# A nanobody against a DeoR-type helix-turn-helix protein

The starting design is a 125-residue nanobody that rests its CDR3 loop across a helix and a neighbouring strand of the target, an HTH DeoR-type domain-containing protein from Lactobacillales. All structures and outcomes here are a prediction model's view of the interface, not measurements.

Target: MAESRLFRILYLLLEKGSTTAPELARLFEVSVRTIYRDIERLSMAGIPLYSIPGKTGGIFLMKDFVLELIFFKLRK

Starting design: QVQLQESGGGLVQAGGSLRLSCAASGRTSSLSSMGWFRKAPGKEREFVAAIILREGKTYYADSVKGRFAFSRDNAKNTVYLQMNSLKPEDTAVYYCVAVSWYSADVANDEIYAYWGQGTQVTVSS

Computed backbone of the complex, before any changes:
Amino acid sequence: MAESRLFRILYLLLEKGSTTAPELARLFEVSVRTIYRDIERLSMAGIPLYSIPGKTGGIFLMKDFVLELIFFKLRK
Amino acid sequence: QVQLQESGGGLVQAGGSLRLSCAASGRTSSLSSMGWFRKAPGKEREFVAAIILREGKTYYADSVKGRFAFSRDNAKNTVYLQMNSLKPEDTAVYYCVAVSWYSADVANDEIYAYWGQGTQVTVSS
Repeated sequence: MAESRLFRILYLLLEKGSTTAPELARLFEVSVRTIYRDIERLSMAGIPLYSIPGKTGGIFLMKDFVLELIFFKLRK
Repeated sequence: QVQLQESGGGLVQAGGSLRLSCAASGRTSSLSSMGWFRKAPGKEREFVAAIILREGKTYYADSVKGRFAFSRDNAKNTVYLQMNSLKPEDTAVYYCVAVSWYSADVANDEIYAYWGQGTQVTVSS
């Protein structure tokens, strides 16, 4: 289910700091284009994501968001 | 959820100018980037131009540098592509694109989640 995949992507980013669209596509057995749609959905939900190309690149959460989330844990 | 509406396409003589517009509606405050791609018959879709909205930084394909200029009207959530010194090779359907997250890979059409219907630009000799 797409909603479950969105949460799993967010969890992976929180835990690992970064990932790549091809890695996620392989893990979830979907296309890279589907992963980019998931990233857009997360971004529209307020998750501050970005992508850097290249060998050390990938999809990242902004550092301040991770610290902010820890500080304001589970508060809406 | 963002909708894009292009306008300004048409027929123009070589050497002429045309201005494309793309109006964004919906949750437009989330947008990070907007841009233009084009598709000519018998050719692959190609990147034309992009803007990173927060910074105002613009990028252009080499084939259009110096001839095309990107601008925007933040009050109307609209971007423009001013196309000068048009050539028959610029004939294509031009698509406005947008995405809500930052990627430095602005020429990669896969990153853009929102696409307009396209507007035809025809440059006659």

Numbering is sequential along each chain, not by antibody convention. On the helix, binder S100 hydrogen-bonds to target E40 and S43 through side chain and backbone, and touches target M44. Binder W101 lies against target Y36, I39, E40 and S43. Binder R27 and S30 meet target M44, binder E110 and I111 meet target Y36, and binder A113 and Y114 meet target E40. Along the strand, binder Y102 leans on target Y50 and pairs backbones with S51, while binder A104 touches target P53.

## CDR3 across the helix and strand

The first mutant carries S100→Y and Y112→F. Between it and the incumbent, meaning the best design so far, the better predicted binder is the incumbent. The mutant cannot be placed confidently. Binder Y112 has no steady contact to lose, so suspicion falls on replacing the small, hydrogen-bonded serine with a ring.

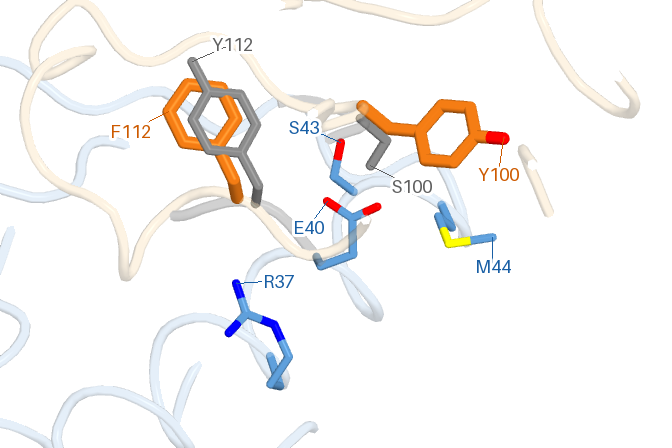
Binder S100→Y and Y112→F near target R37, E40, S43 and M44, with old side chains gray, new ones orange and target residues blue. Each close-up shows one of several predicted models, with close polar atoms joined by dashes; the text follows the consensus of the predictions, so the two can differ.

If S100→R and S103→Y are made, the nanobody is predicted to bind far worse. No reliable pose emerges. Arginine might seem a good partner for target E40, but it is probably too long for the serine's place. Added bulk at binder 103, which only grazes target S51, may contribute.

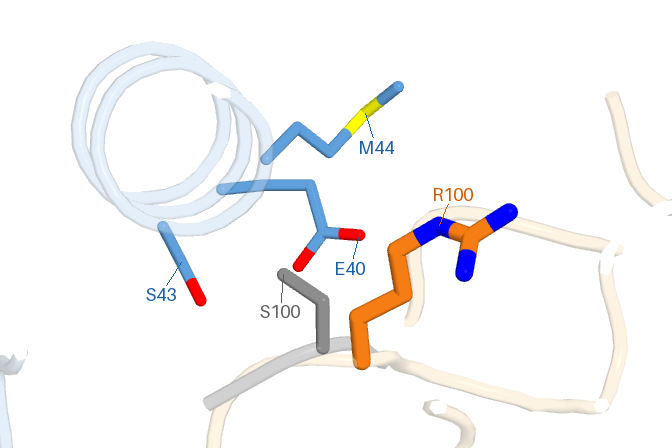
Binder S100→R beside target E40, S43 and M44.

Once M34→T, W101→F and S103→P are made, the expected grip is looser than the incumbent's. Binder F101 keeps target Y36, I39 and E40 but loses S43. Binder P103 grazes target S51 as serine does, and binder 34 has no steady contact in either form. No single cause is isolated.

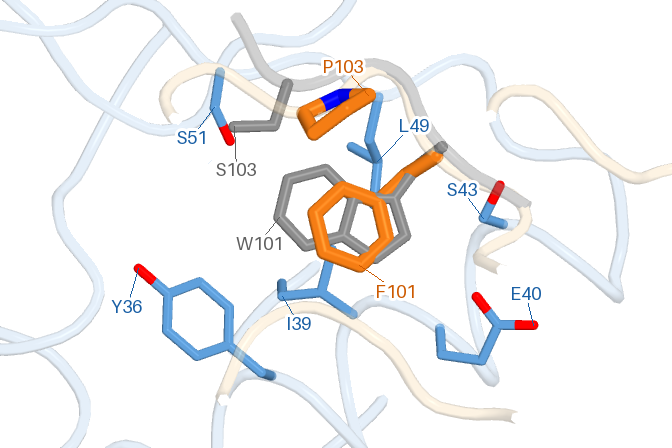
Binder W101→F and S103→P with target Y36, I39, E40, S43, L49 and S51.

With S100→Y and A113→Y installed, the model gives a far inferior binder. Both original residues are small and sit against target E40. Two rings plausibly crowd the loop off the helix, though there is no dependable pose to confirm it.

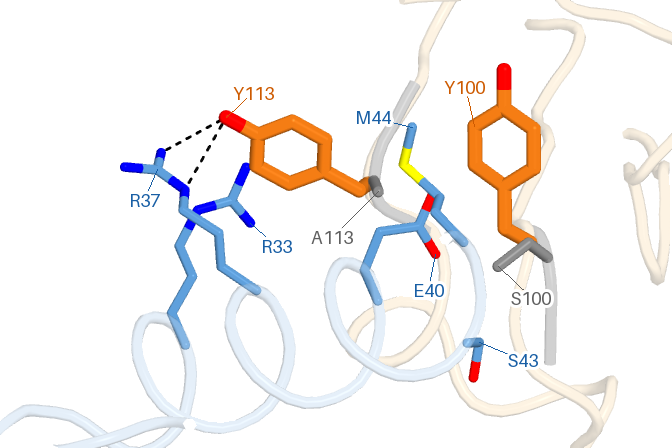
Binder S100→Y and A113→Y near target R37, E40, S43 and M44.

Of the incumbent and the S33→A, W101→F, S103→P mutant, the better predicted binder is the incumbent. Binder F101 trades target S43 for L49, binder A104 gains target S51, and binder 33 still has no steady contact. These contacts do not explain the decline. Binder P103, again only brushing target S51, may stiffen the loop unfavorably.

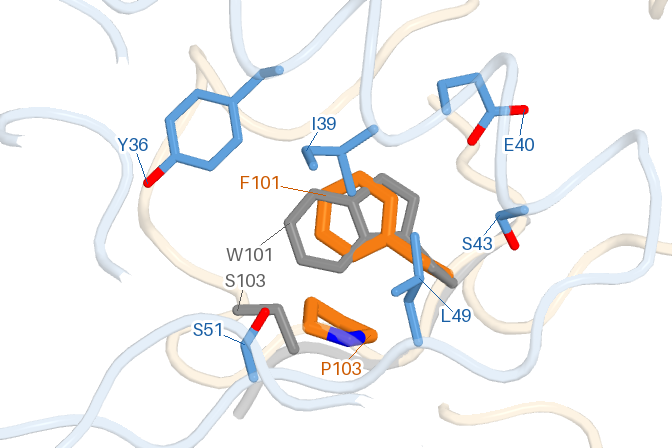
Binder W101→F and S103→P among target Y36, I39, E40, S43, L49 and S51.

If S100→N and N108→S are made, computed binding is far worse. The pose becomes uncertain. Binder N108 only skims target Y36, so the likelier problem is at binder 100, where even a modest polar side chain may not reproduce serine's hydrogen bonds.

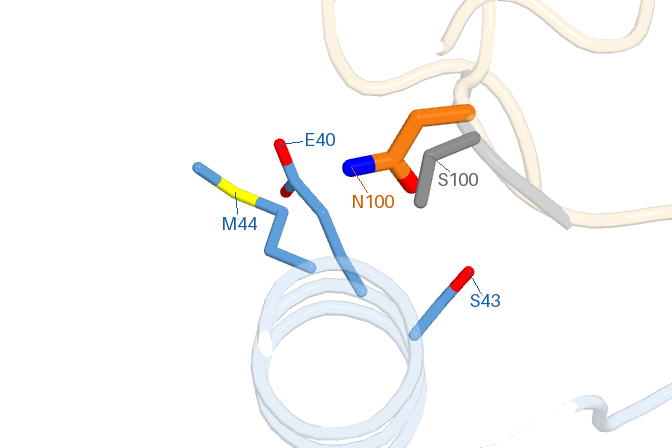
Binder S100→N beside target E40, S43 and M44.

Once S103→P and A107→S are made, the nanobody is expected to hold on more loosely. Contacts offer no explanation: binder 103 still grazes target S51, and binder 107 has no steady partner. Proline's restricted backbone is again a suspect, this time with W101 intact.

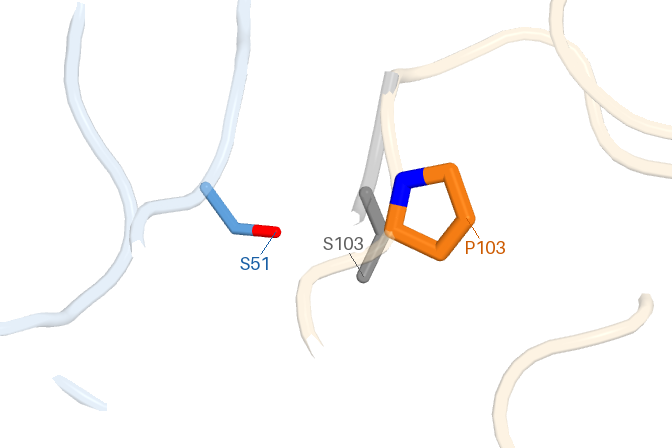
Binder S103→P next to target S51.

With V99→N and S103→D installed, the prediction is an inferior binder. The original residues only brush target E40 and S51, respectively, yet the mutant has no settled pose. Losing valine may disturb the loop's base, or aspartate may bring an unpartnered charge to the interface.

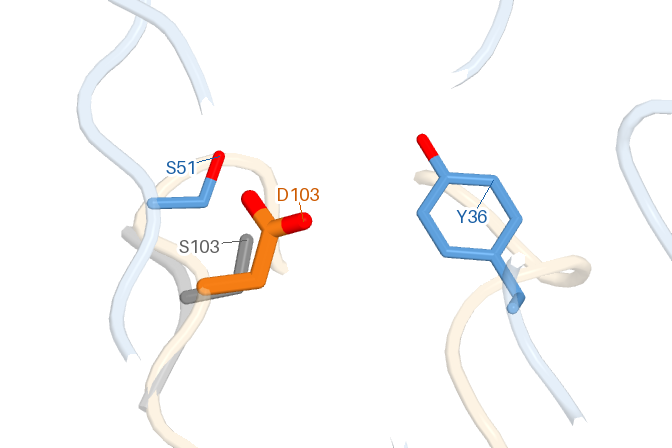
Binder S103→D with target Y36 and S51.

## Around target Y36 and I39

Of the incumbent and the W101→E, Y102→L mutant, the better predicted binder is by far the incumbent. The mutant has no trustworthy placement. Glutamate removes the ring covering target Y36 and I39 and would put negative charge near target E40, both plausible costs. The leucine's effect cannot be separated.

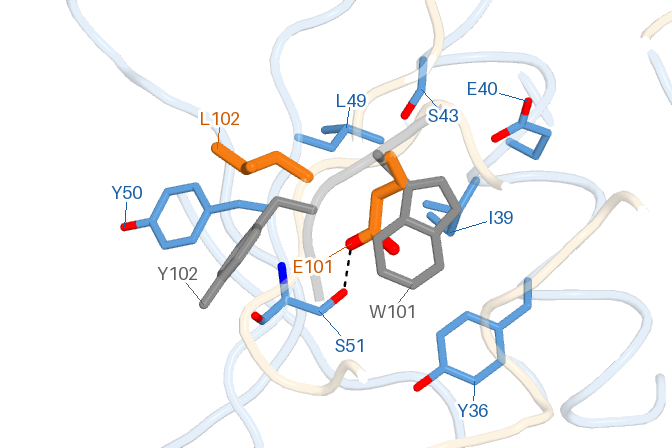
Binder W101→E and Y102→L with target Y36, I39, E40, Y50 and S51.

If I111→E and Y112→G are made, modelled binding is far worse. No convincing pose remains. A charge replaces the hydrocarbon that rests on target Y36, and glycine may also slacken CDR3.

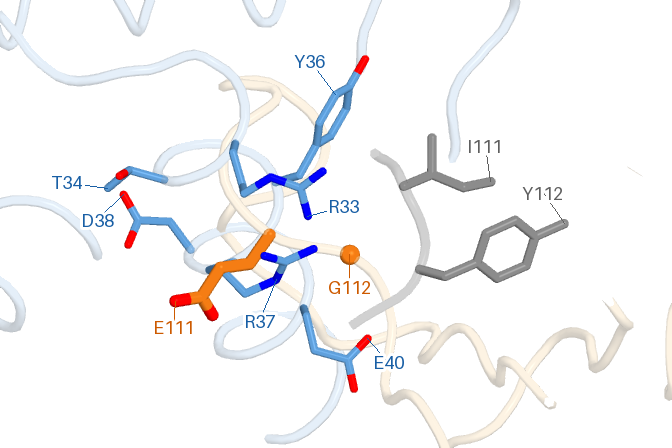
Binder I111→E and Y112→G, laid onto the incumbent's pose, near target R33, Y36, R37 and E40.

Once S100→I, W101→N and I111→F are made, the predicted grip is far looser. The position of the binder becomes unclear. Losing both the hydroxyl that bonds to target E40 and S43 and the ring against target I39 could suffice, whatever phenylalanine does beside target Y36.

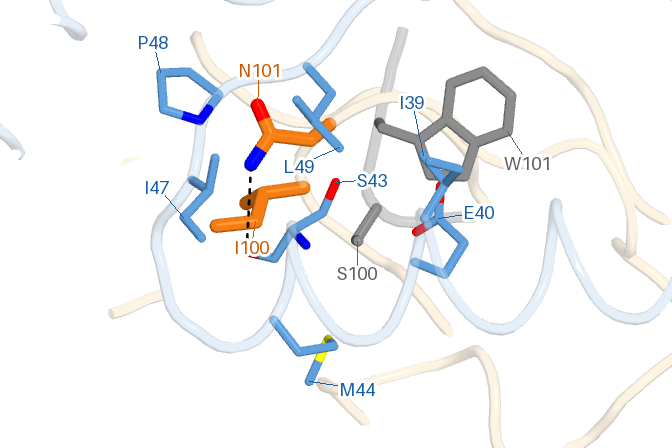
Binder W101→N and S100→I with target I39, E40, S43, M44 and L49.

With W101→L, N108→L and Y112→W installed, a far inferior binder is expected. The mutant does not dock reliably. Leucine is hydrophobic but lacks the flat face that binder W101 lays on the helix, which may matter. The other substitutions alter residues with little target contact but could distort the loop.

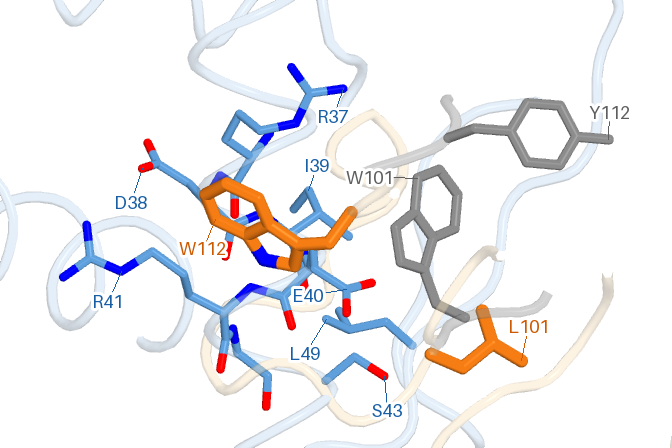
Binder W101→L and Y112→W, laid onto the incumbent's pose, near target R37, I39, E40, S43 and L49.

Of the incumbent and the W101→F, I111→V mutant, the better predicted binder is the mutant. Binder F101 still covers target Y36, I39 and E40, and gains a backbone hydrogen bond to target S43 as binder S100 loses its own. Binder V111 keeps target Y36 and adds a backbone hydrogen bond to target R37, which binder A113 now touches. Contact with target P53 passes from binder A104 to D105.

Slightly smaller hydrophobic side chains may let the backbone settle closer. The result also suggests that the earlier F101 mutants suffered from their other substitutions, notably the shared proline. F101 and V111 carry forward.

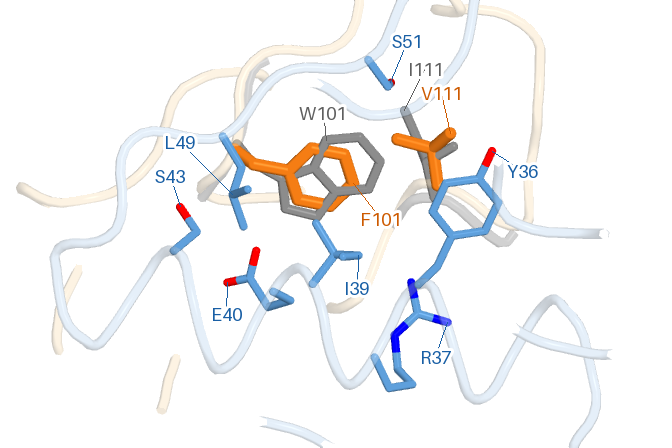
Binder W101→F and I111→V with target Y36, R37, I39, E40 and S43.

## Around target E40 and M44

If R27→P, S100→N and Y114→K are made, the nanobody is predicted to bind worse than the new incumbent. Binder P27 loses arginine's packing and hydrogen bond to target M44, and binder K114, despite its complementary charge, loses tyrosine's hold on target E40. Binder N100 bonds to target E40 but no longer to S43. Binder S30 and Y112 also let go of target M44 and R37, respectively, suggesting a general loosening along the helix.

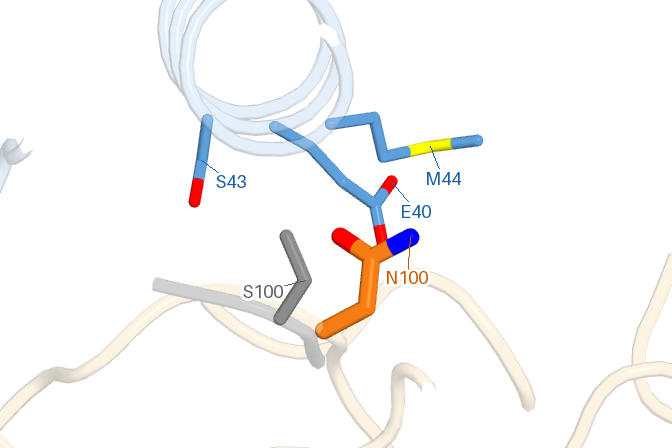
Binder S100→N with target E40, S43 and M44.

## Along the target strand

Once S103→T and A107→S are made, the expected grip is tighter than the incumbent's. Binder S103 hydrogen-bonds to target S51 in this incumbent, and threonine keeps that bond. Its branched side chain may favor an extended backbone. Binder 107 still has no steady contact, while binder R45 moves away from the like charge of target R33. The cause is not isolated, and both substitutions carry forward.

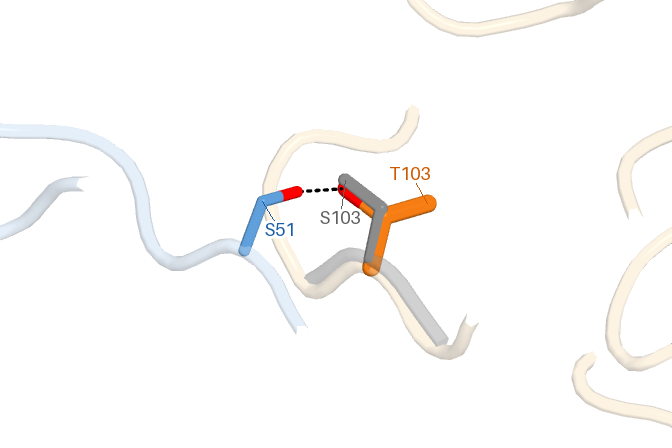
Binder S103→T next to target S51.

With D105→L, N108→W and V111→E installed, the model gives a far inferior binder. No pose is dependable. As before, glutamate at binder 111 replaces a hydrophobic partner of target Y36, making it a likely culprit. Changing binder D105, which touches target P53, or enlarging binder 108 could add to the damage.

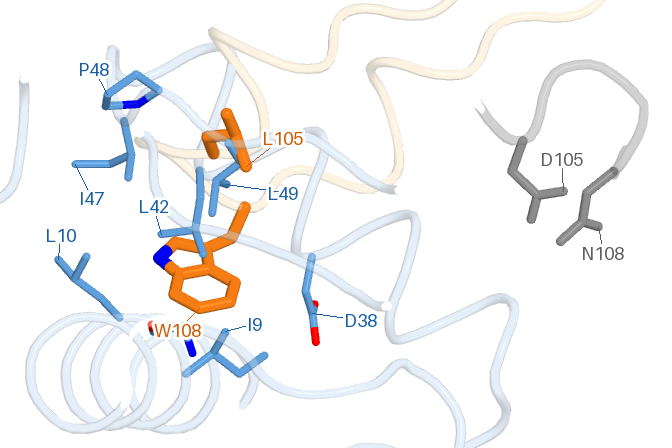
Binder D105→L and N108→W, laid onto the incumbent's pose, with target L6, I9, L10, L42 and L49.

Of the incumbent and the R27→W, Y102→V, A104→Y mutant, the better predicted binder is the mutant. Binder V102 preserves the contact with target Y50 and the backbone pairing with S51, so neither requires a ring there. Binder Y104 keeps alanine's backbone pairing with target S51 and contact with I52, and also reaches Y50. Binder W27 rests on target M44 without arginine's hydrogen bond.

Elsewhere, binder F101 shifts from target Y36 to L49, binder S100 regains its backbone bond to target S43, and binder R45 again nears target R33. Broader coverage of the strand may explain the gain, but the three substitutions are untested separately. All carry forward.

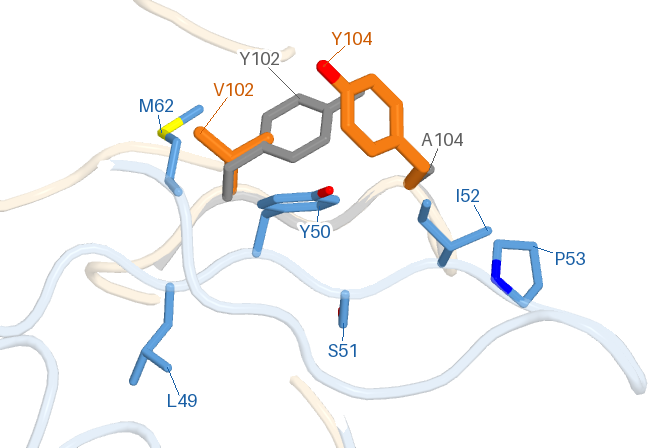
Binder A104→Y and Y102→V along target L49, Y50, S51, I52 and P53.

If V102→R and T103→P are made, predicted binding is far worse. Binder R102 leaves target Y50 for P53. Hydrogen bonds to target S51 remain, but the backbone-to-backbone pairing at binder 102 and 104 disappears. Binder Y104 picks up target Y36, and binder F101 loses target S43 and L49. The loop appears to slip out of register, consistent with the poor showing of every P103 mutant, although arginine may share the blame.

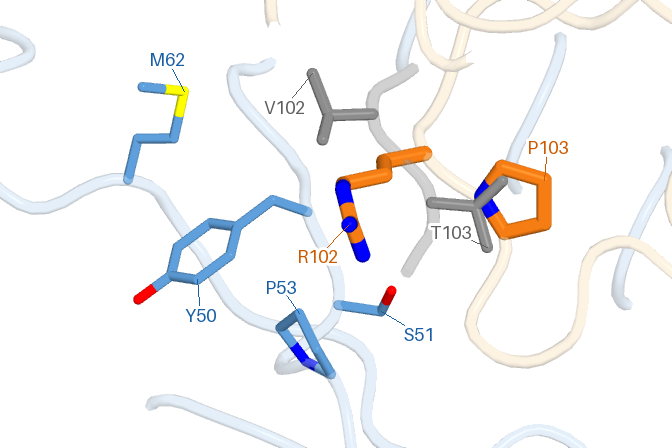
Binder V102→R and T103→P with target Y50, S51, P53 and M62.

## The whole interface

The best design carries R27→W, W101→F, Y102→V, S103→T, A104→Y, A107→S and I111→V. Its interface is confidently modelled, and it is predicted to bind far better than the start.

Final design: QVQLQESGGGLVQAGGSLRLSCAASGWTSSLSSMGWFRKAPGKEREFVAAIILREGKTYYADSVKGRFAFSRDNAKNTVYLQMNSLKPEDTAVYYCVAVSFVTYDVSNDEVYAYWGQGTQVTVSS

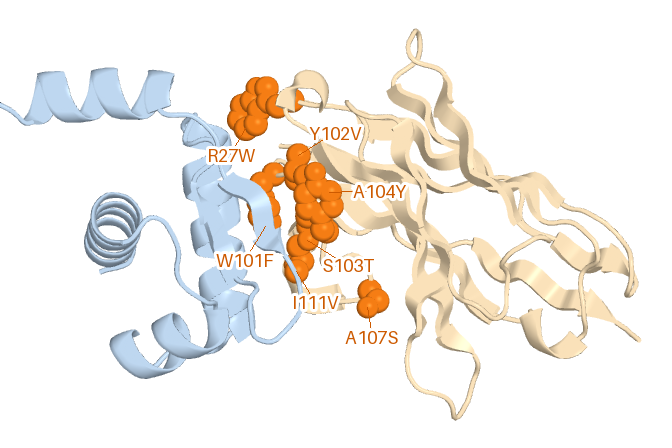
The final complex, with the target pale blue, the binder pale orange and side chains that differ from the start as orange spheres.

On the helix, the predictions favor a small hydroxyl at binder 100 for target E40 and S43, an aromatic ring at binder 101 over target I39, and a compact hydrophobic residue at binder 111 against target Y36. The backbone of binder 110 to 112 bonds to target R37, small A113 and hydrogen-bonding Y114 on the binder meet target E40, and a large side chain at binder 27 covers target M44.

On the strand, they favor backbone pairing with target S51, accompanied by branched valine and threonine at binder 102 and 103 and a ring at binder 104 over target Y50 and I52.

They disfavor larger residues at binder 100, non-aromatic ones at 101, proline at 103 and glutamate at 111. Because every mutant combines substitutions, these preferences are inferences from the overall pattern.